Researcher: A tryptophan sits on a helix in this site, with a strand nearby. The target is a radical SAM protein, or one domain of it: MTNKDIYVIIQSSINGDGLYYPAISIYFSGCDKVHKCFNCHNPEMQQLNYGFKTNTHSLIKDIEQILASWLNIYPTVAICYVGGEALAKWNRVATLEISKYFKEAYKEQIKNIFYSWRYLEDLQEIKKYIKYMDLGVLGEFKQELFQENHIPASSNQYIYDFKNNKKIKDIIKEEY

The starting minibinder is: NLKSKEKRVFLVSYDGNNYYLFFKNGKVVKVAKAKDVNKEDLEEVLELGAIRVTFEQLESMGYDVEEIKKAIEEFLQ

Predicted complex (target, then binder):
């Protein structure tokens, strides 16, 4: 474990980032897309140092403290790798280390779910950093293809199941 | 925003432990220790979407940090 320094926001949710699961979301700072998405949903997360500064080891410990009580209530919890871009060059080592730890320590009690502007073909050169991911929400947000009450938010994006190597249908339809 | 929200939840670290702080109309009305939160409170945490914040961030948002710390201390008694 390299114990990489990172800037993140931590947020809880249900019927959101975690798809079917109650979720602990890690919003990583910074995005490595050359041309930023028009009408990005998390524009403040594009800053490299937005959020609070932490490191991989401390974040894992913090998430474990939260997770312990959740697993007494829910059989499965999602850990979500979101924000600017969890696979940005400055975030991807941390994403790998955190996802590896939780998958190995918690097995099927945890689902690792990441969000990326990258499509599946864009992941080939960085596949090692998603080795421990269960699901990915792939593709950049496009305002002109917006789908109200959908995950993913725009129709060019898709959910990919890495265990079964297939796209799965969009999630959510109920209001807030 | 802060005072217009009927209900809100934050997650804070205080003296080595994490706490969910439940607010109604800008006032803390309940505290729960994150490591042993019960099902009813966790359902509320998930529904409202707890954000992890520092006391400095809470102060900049207009919350009375000393009142919050007192509420945590009273909960621990």
């Amino acid at each position: 474990m390299t114990n990489k320094d990172i800037y993140v926001i931590i947020q809880s949710s249900i019927n959101g980032d975690g798809l079917y699961y109650p979720a602990i979301s890690i919003y990583f700072s910074g995005c490595d897309k050359v041309h930023k998405c028009f009408n990005c949903h998390n524009p403040e997360m594009q800053q490299l140092n937005y959020g609070f500064k932490t490191n991989t080891h401390s974040l894992i410990k913090d998430i474990e403290q939260i997770l312990a009580s959740w697993l007494n209530i829910y059989p499965t919890v999602a850990i979500c790798y979101v924000g600017g871009e969890a696979l940005a060059k400055w975030n991807r080592v941390a994403t790998l280390e955190i996802s590896k730890y939780f998958k190995e320590a918690y097995k099927e009690q945890i689902k690792n779910i990441f969000y990326s502007w990258r499509y599946l073909e864009d992941l080939q050169e960085i596949k090692k950093y998603i080795k421990y991911m269960d699901l990915g929400v792939l593709g950049e947000f496009k305002q002109e293809l917006f789908q109200e009450n959908h995950i993913p938010a725009s129709s060019n994006q898709y959910i990919y199941d890495f265990k079964n190597n297939k796209k799965i249908k969009d999630i959510i339809k109920e209001e807030y | 925003n802060l005072k217009s929200k009927e209900k809100r939840v934050f997650l804070v670290s205080y003296d080595g432990n994490n706490y969910y702080l439940f607010f109604k109309n800008g006032k803390v009305v309940k505290v729960a220790k994150a490591k042993d939160v019960n099902k009813e409170d966790l359902e509320e945490v998930l529904e409202l979407g707890a954000i992890r914040v520092t006391f400095e961030q809470l102060e900049s948002m207009g919350y009375d940090v000393e009142e919050i710390k007192k509420a945590i201390e009273e909960f621990l008694q």

Where do they meet?

Modeller: All structures and binding outcomes here are computed, not measured. Binder Tyr20, Leu42 and Leu46 gather around target Trp70, while binder Ala50 and Arg52 pair backbones with the target strand.

Researcher: Does the binder bind better with V37N and V45S?

Modeller: No, it is predicted to bind far worse. Binder Val37 originally grazes target Ser69 and Ile73, and binder Val45 grazes target Ser12. Polar replacements may disturb local packing, but the variant has no reliable placement to inspect.

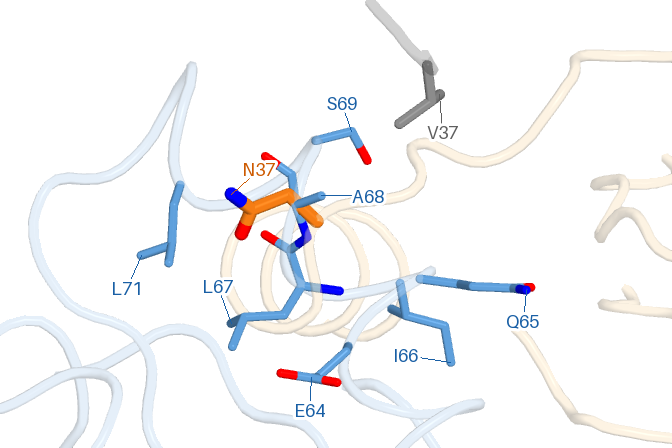
V37N overlaid on the earlier pose, old side chain gray and new orange, with target residues including Gln65, Ala68 and Ser69 in blue. Dashes in these pictures mark polar contacts in a single prediction; the description keeps to bonds found in a majority of the models.

Researcher: Do V37I and G49K cost us any binding?

Modeller: No, predicted binding improves, making this the baseline. Binder Ile37 keeps valine's light contacts. In a binder loop, Lys49 rests against target Gln11 and Ser13, where glycine only skimmed the strand, and binder Leu46 gains target Ser12. Added surface may help, though neither mutation is isolated.

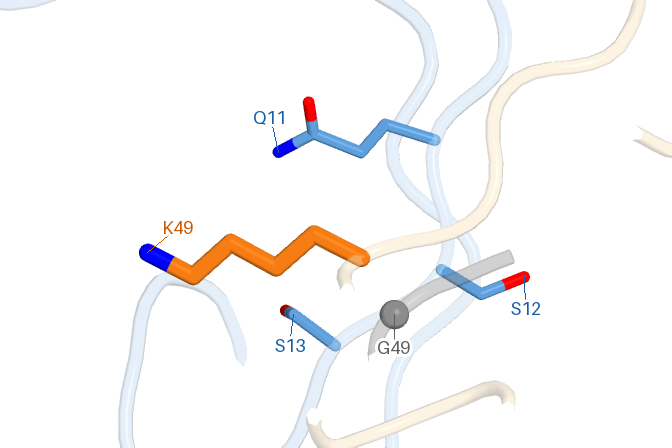
G49K beside target Gln11, Ser12 and Ser13.

Researcher: Would a variant with L11M and E43D lose grip?

Modeller: No, its modelled grip stays about the same, so the baseline stands. Binder Met11 meets target Ile66 as leucine does. Binder Asp43 hydrogen-bonds to target Tyr74, which glutamate only brushed, while binder Arg52 loses packing against target Ile10.

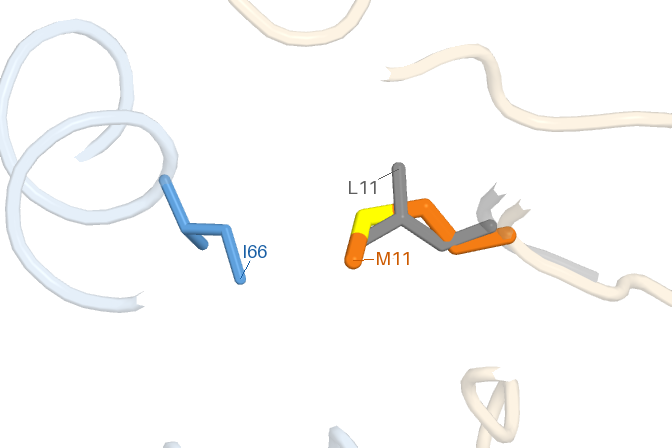
L11M beside target Ile66.

Researcher: What would you expect from I37M and E43Q?

Modeller: Probably weaker binding. Binder Met37 presses more closely on target Ser69, and binder position 43 still just brushes target Tyr74. Binder Tyr20 loses its hydrogen bond to target Trp70, perhaps because the fit shifts.

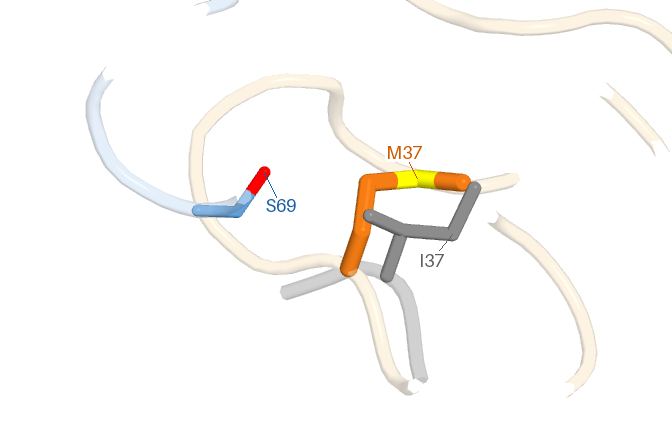
I37M beside target Ser69.

Researcher: Is the variant with Y20R and M61Q a stronger binder?

Modeller: No, it is predicted to be far weaker, with no dependable bound arrangement. Binder Met61 has no lasting target contact, whereas Tyr20, on a binder strand, bonds to target Trp70. Losing tyrosine is the likelier cause, but this trial cannot separate them.

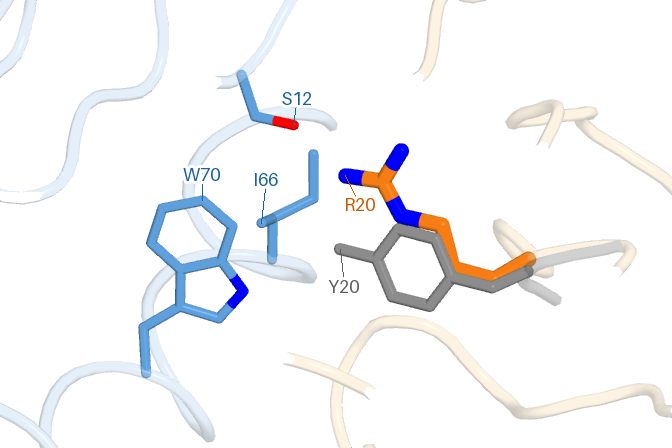
Y20R with target Ser12, Ile66 and Trp70.

Researcher: Does it bind better with T54M and Q57Y?

Modeller: No, the prediction is worse. Binder position 54 makes no persistent contact either way, and binder Tyr57 gives up glutamine's faint contact with target Tyr50 and Gly51. Binder Lys49 also leaves target Ser13. These small changes explain little.

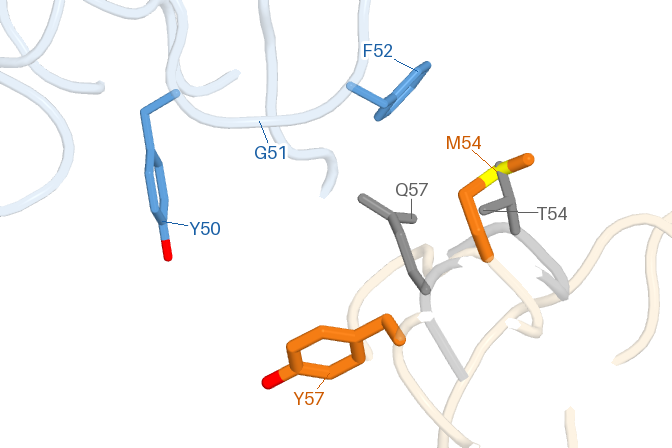
Q57Y and T54M with target Tyr50, Gly51 and Phe52.

Researcher: Do L42Y and Q57R cost us anything?

Modeller: Yes, much predicted binding is lost, and the variant cannot be placed reliably. Leu42, on a binder helix, nestles among target Trp70, Ile73 and Tyr74, where tyrosine may be too bulky or polar. The new charge at peripheral binder position 57 could also contribute.

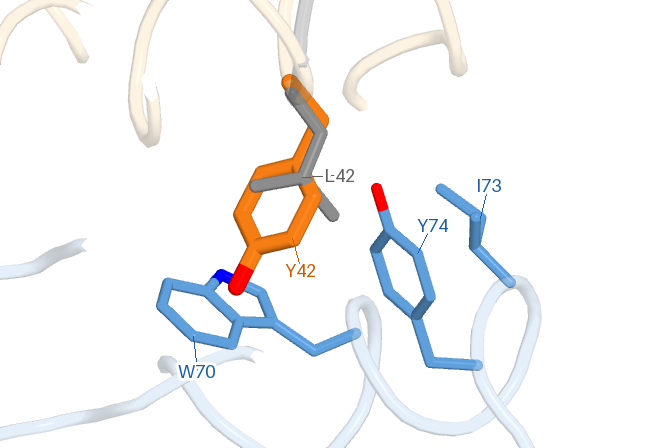
L42Y overlaid on the earlier pose, with target Trp70, Ile73 and Tyr74.

Researcher: Would N18L with I51L loosen its grip?

Modeller: No, its computed grip tightens, and this becomes the baseline. Binder Asn18 hydrogen-bonded to target Gln65. Leucine lies against Asp62, Gln65 and Ile66 on that helix, with a backbone hydrogen bond to Gln65, plausibly burying more nonpolar surface. Binder Gly16 and Lys35 gain backbone bonds to target Gln65 and Ser69, respectively. Binder Leu51 meets target Gln11 more lightly than isoleucine did.

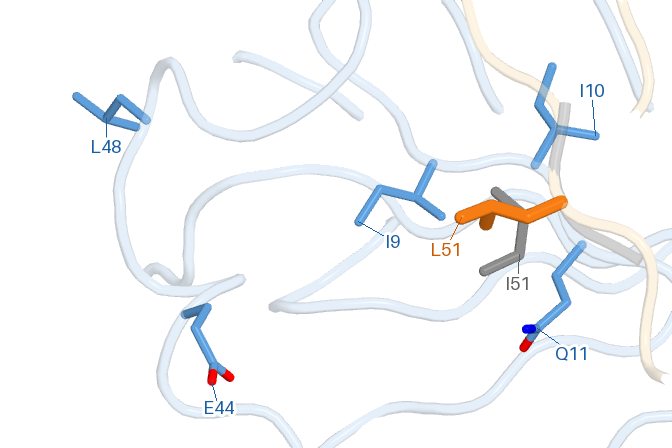
I51L with target residues including Ile9, Ile10 and Gln11.

Researcher: What should L11A and R52K do to binding?

Modeller: The expected effect is a large weakening. Binder Ala11 no longer reaches target Ile66, and binder Tyr20 loses its bond to target Trp70. Binder Lys52 keeps arginine's backbone bond to target Ile10 and salt bridge to target Asp62, but loses target Phe52. A cavity left by alanine is one plausible cause.

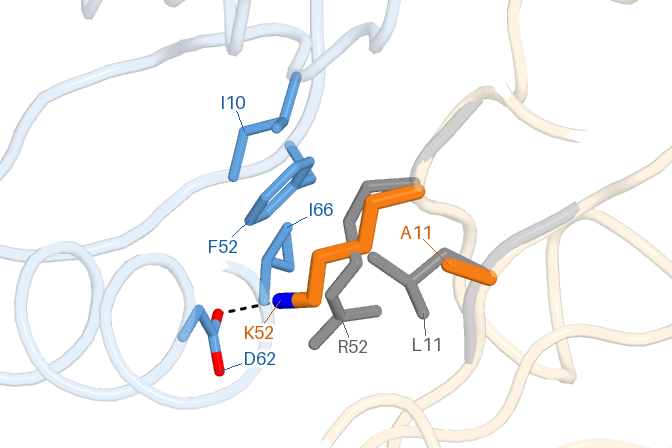
R52K and L11A with target Ile10, Phe52, Asp62 and Ile66.

Researcher: Do Y20V and D36L make a stronger binder?

Modeller: No, a far weaker one in the prediction. Binder Val20 lacks tyrosine's reach and hydroxyl, and the bond to target Trp70 disappears. Binder position 36 still skims target Ser69. Backbone bonds form at target Ser12, but those from binder Gly16 and Lys35 go.

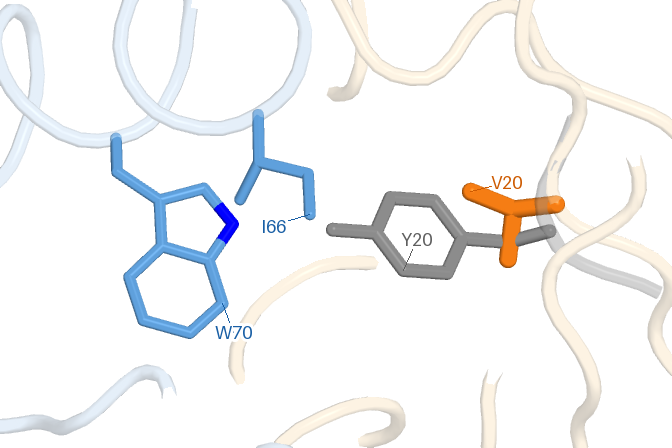
Y20V with target Ile66 and Trp70.

Researcher: Is binding better with K3L and L51I?

Modeller: No, it is predicted to be about the same, and neither is kept. Binder position 3 stays off the interface, while binder Ile51 regains packing against target Gln11. Since this reversal makes little difference, N18L probably drove the earlier gain.

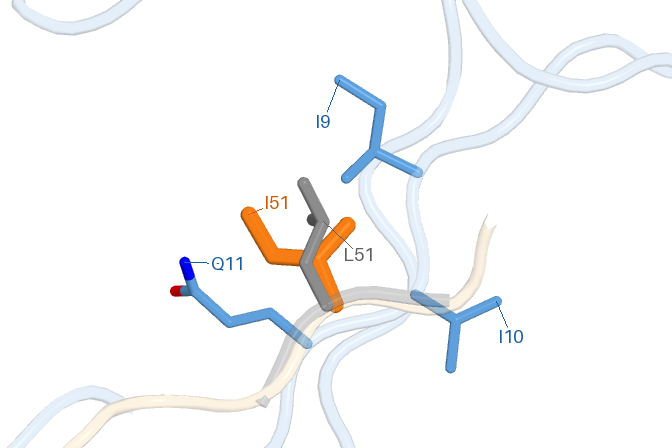
L51I beside target Ile9, Ile10 and Gln11.

Researcher: Is there a cost to L11I and K49R?

Modeller: No, modelled binding holds, leaving the baseline unchanged. Binder Ile11 meets target Ile66 more lightly than leucine. Binder Arg49 preserves lysine's contacts with target Gln11 and adds target Ser13. The mutations may be neutral or may offset each other.

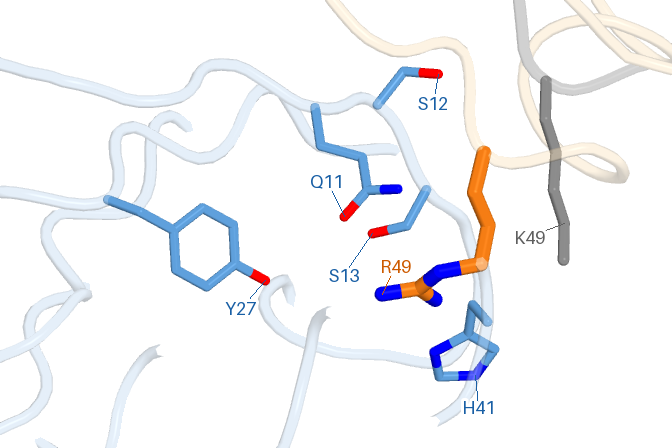
K49R with target residues including Gln11, Ser12 and Ser13.

Researcher: Would a variant with Y20R and I37A lose grip?

Modeller: Yes, its predicted grip loosens greatly. Binder Arg20 bonds to target Ser69 instead of Trp70, the smaller binder Ala37 loses target Ile73, and binder Leu42 leaves target Tyr74. The new bond apparently cannot replace the fit around those aromatic rings.

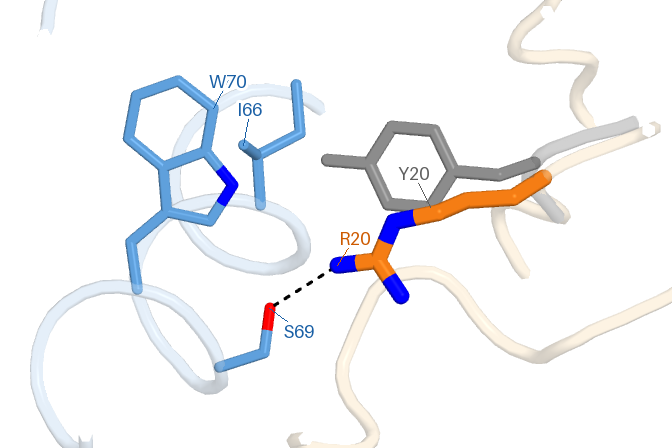
Y20R with target Ile66, Ser69 and Trp70.

Researcher: What would you expect L51I and R52Y to do to binding?

Modeller: Probably nothing, so the baseline stays. Binder Ile51 again lies against target Gln11. Binder Tyr52 retains arginine's contacts with target Ile10 and Phe52, and trades the salt bridge with target Asp62 for a hydrogen bond and packing. Positive charge seems dispensable there.

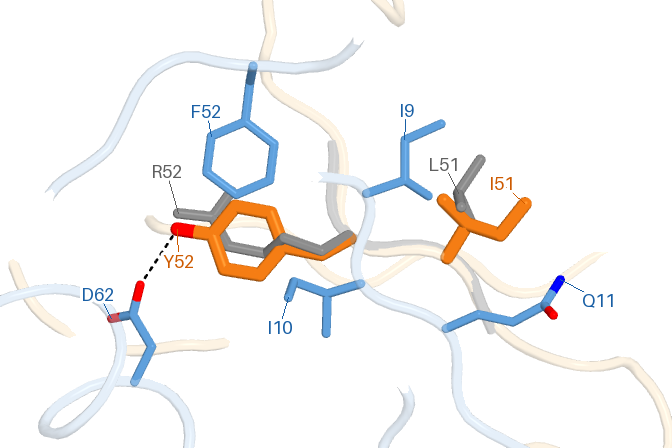
R52Y and L51I with target Ile9, Ile10, Gln11, Phe52 and Asp62.

Researcher: Is the variant with K35F and I37P stronger?

Modeller: No, it is computed to be far weaker. Binder Phe35 loses lysine's close packing against target Gln65 and backbone bond to target Ser69. Binder Pro37 settles against that serine, but binder Leu18 leaves target Ile66. Either the bulky ring or proline's constrained backbone may distort the loop.

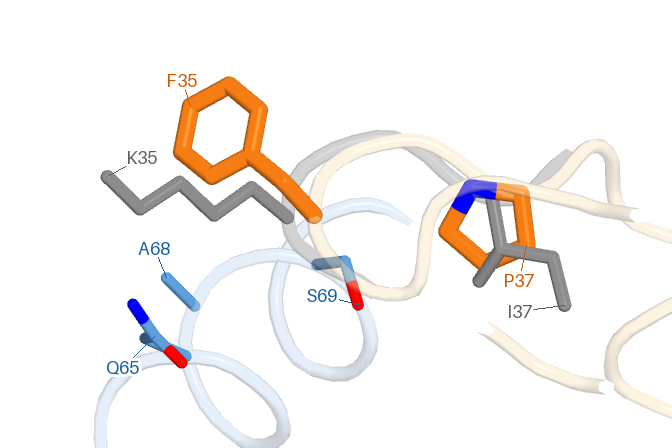
K35F and I37P with target Gln65, Ala68 and Ser69.

Researcher: Which design is best overall?

Modeller: The one carrying N18L, V37I, G49K and I51L, with a confidently modelled interface and far better predicted binding than the start: NLKSKEKRVFLVSYDGNLYYLFFKNGKVVKVAKAKDINKEDLEEVLELKALRVTFEQLESMGYDVEEIKKAIEEFLQ

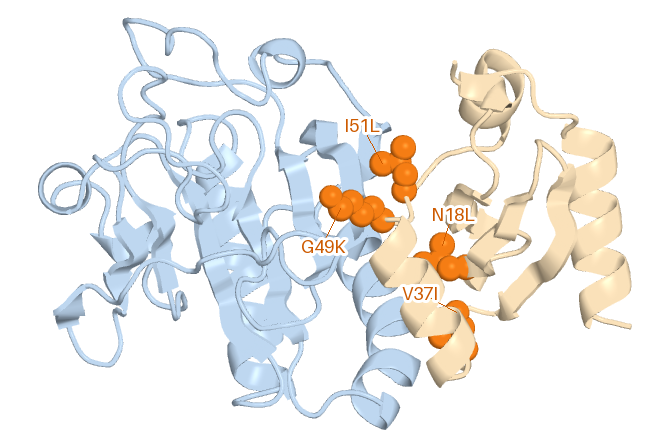
The final complex, target pale blue and binder pale orange, with side chains changed from the start as orange spheres.

Researcher: What does this target want from a binder?

Modeller: Around target Trp70, the predictions favor a hydrogen-bonding tyrosine at binder position 20 and leucines at 42 and 46, though Leu46 was never varied. Near target Ile66, they favor leucine at binder position 18 and a sizeable hydrophobic residue at 11. Along the target strand, they favor backbone pairing, with lysine or arginine at binder position 49 and arginine or tyrosine at 52.

In the binder, they disfavor replacing Tyr20, shrinking Leu11, enlarging Leu42, putting phenylalanine at 35, or departing from valine and isoleucine at 37. Because the mutations come in pairs, each single-position preference remains an inference.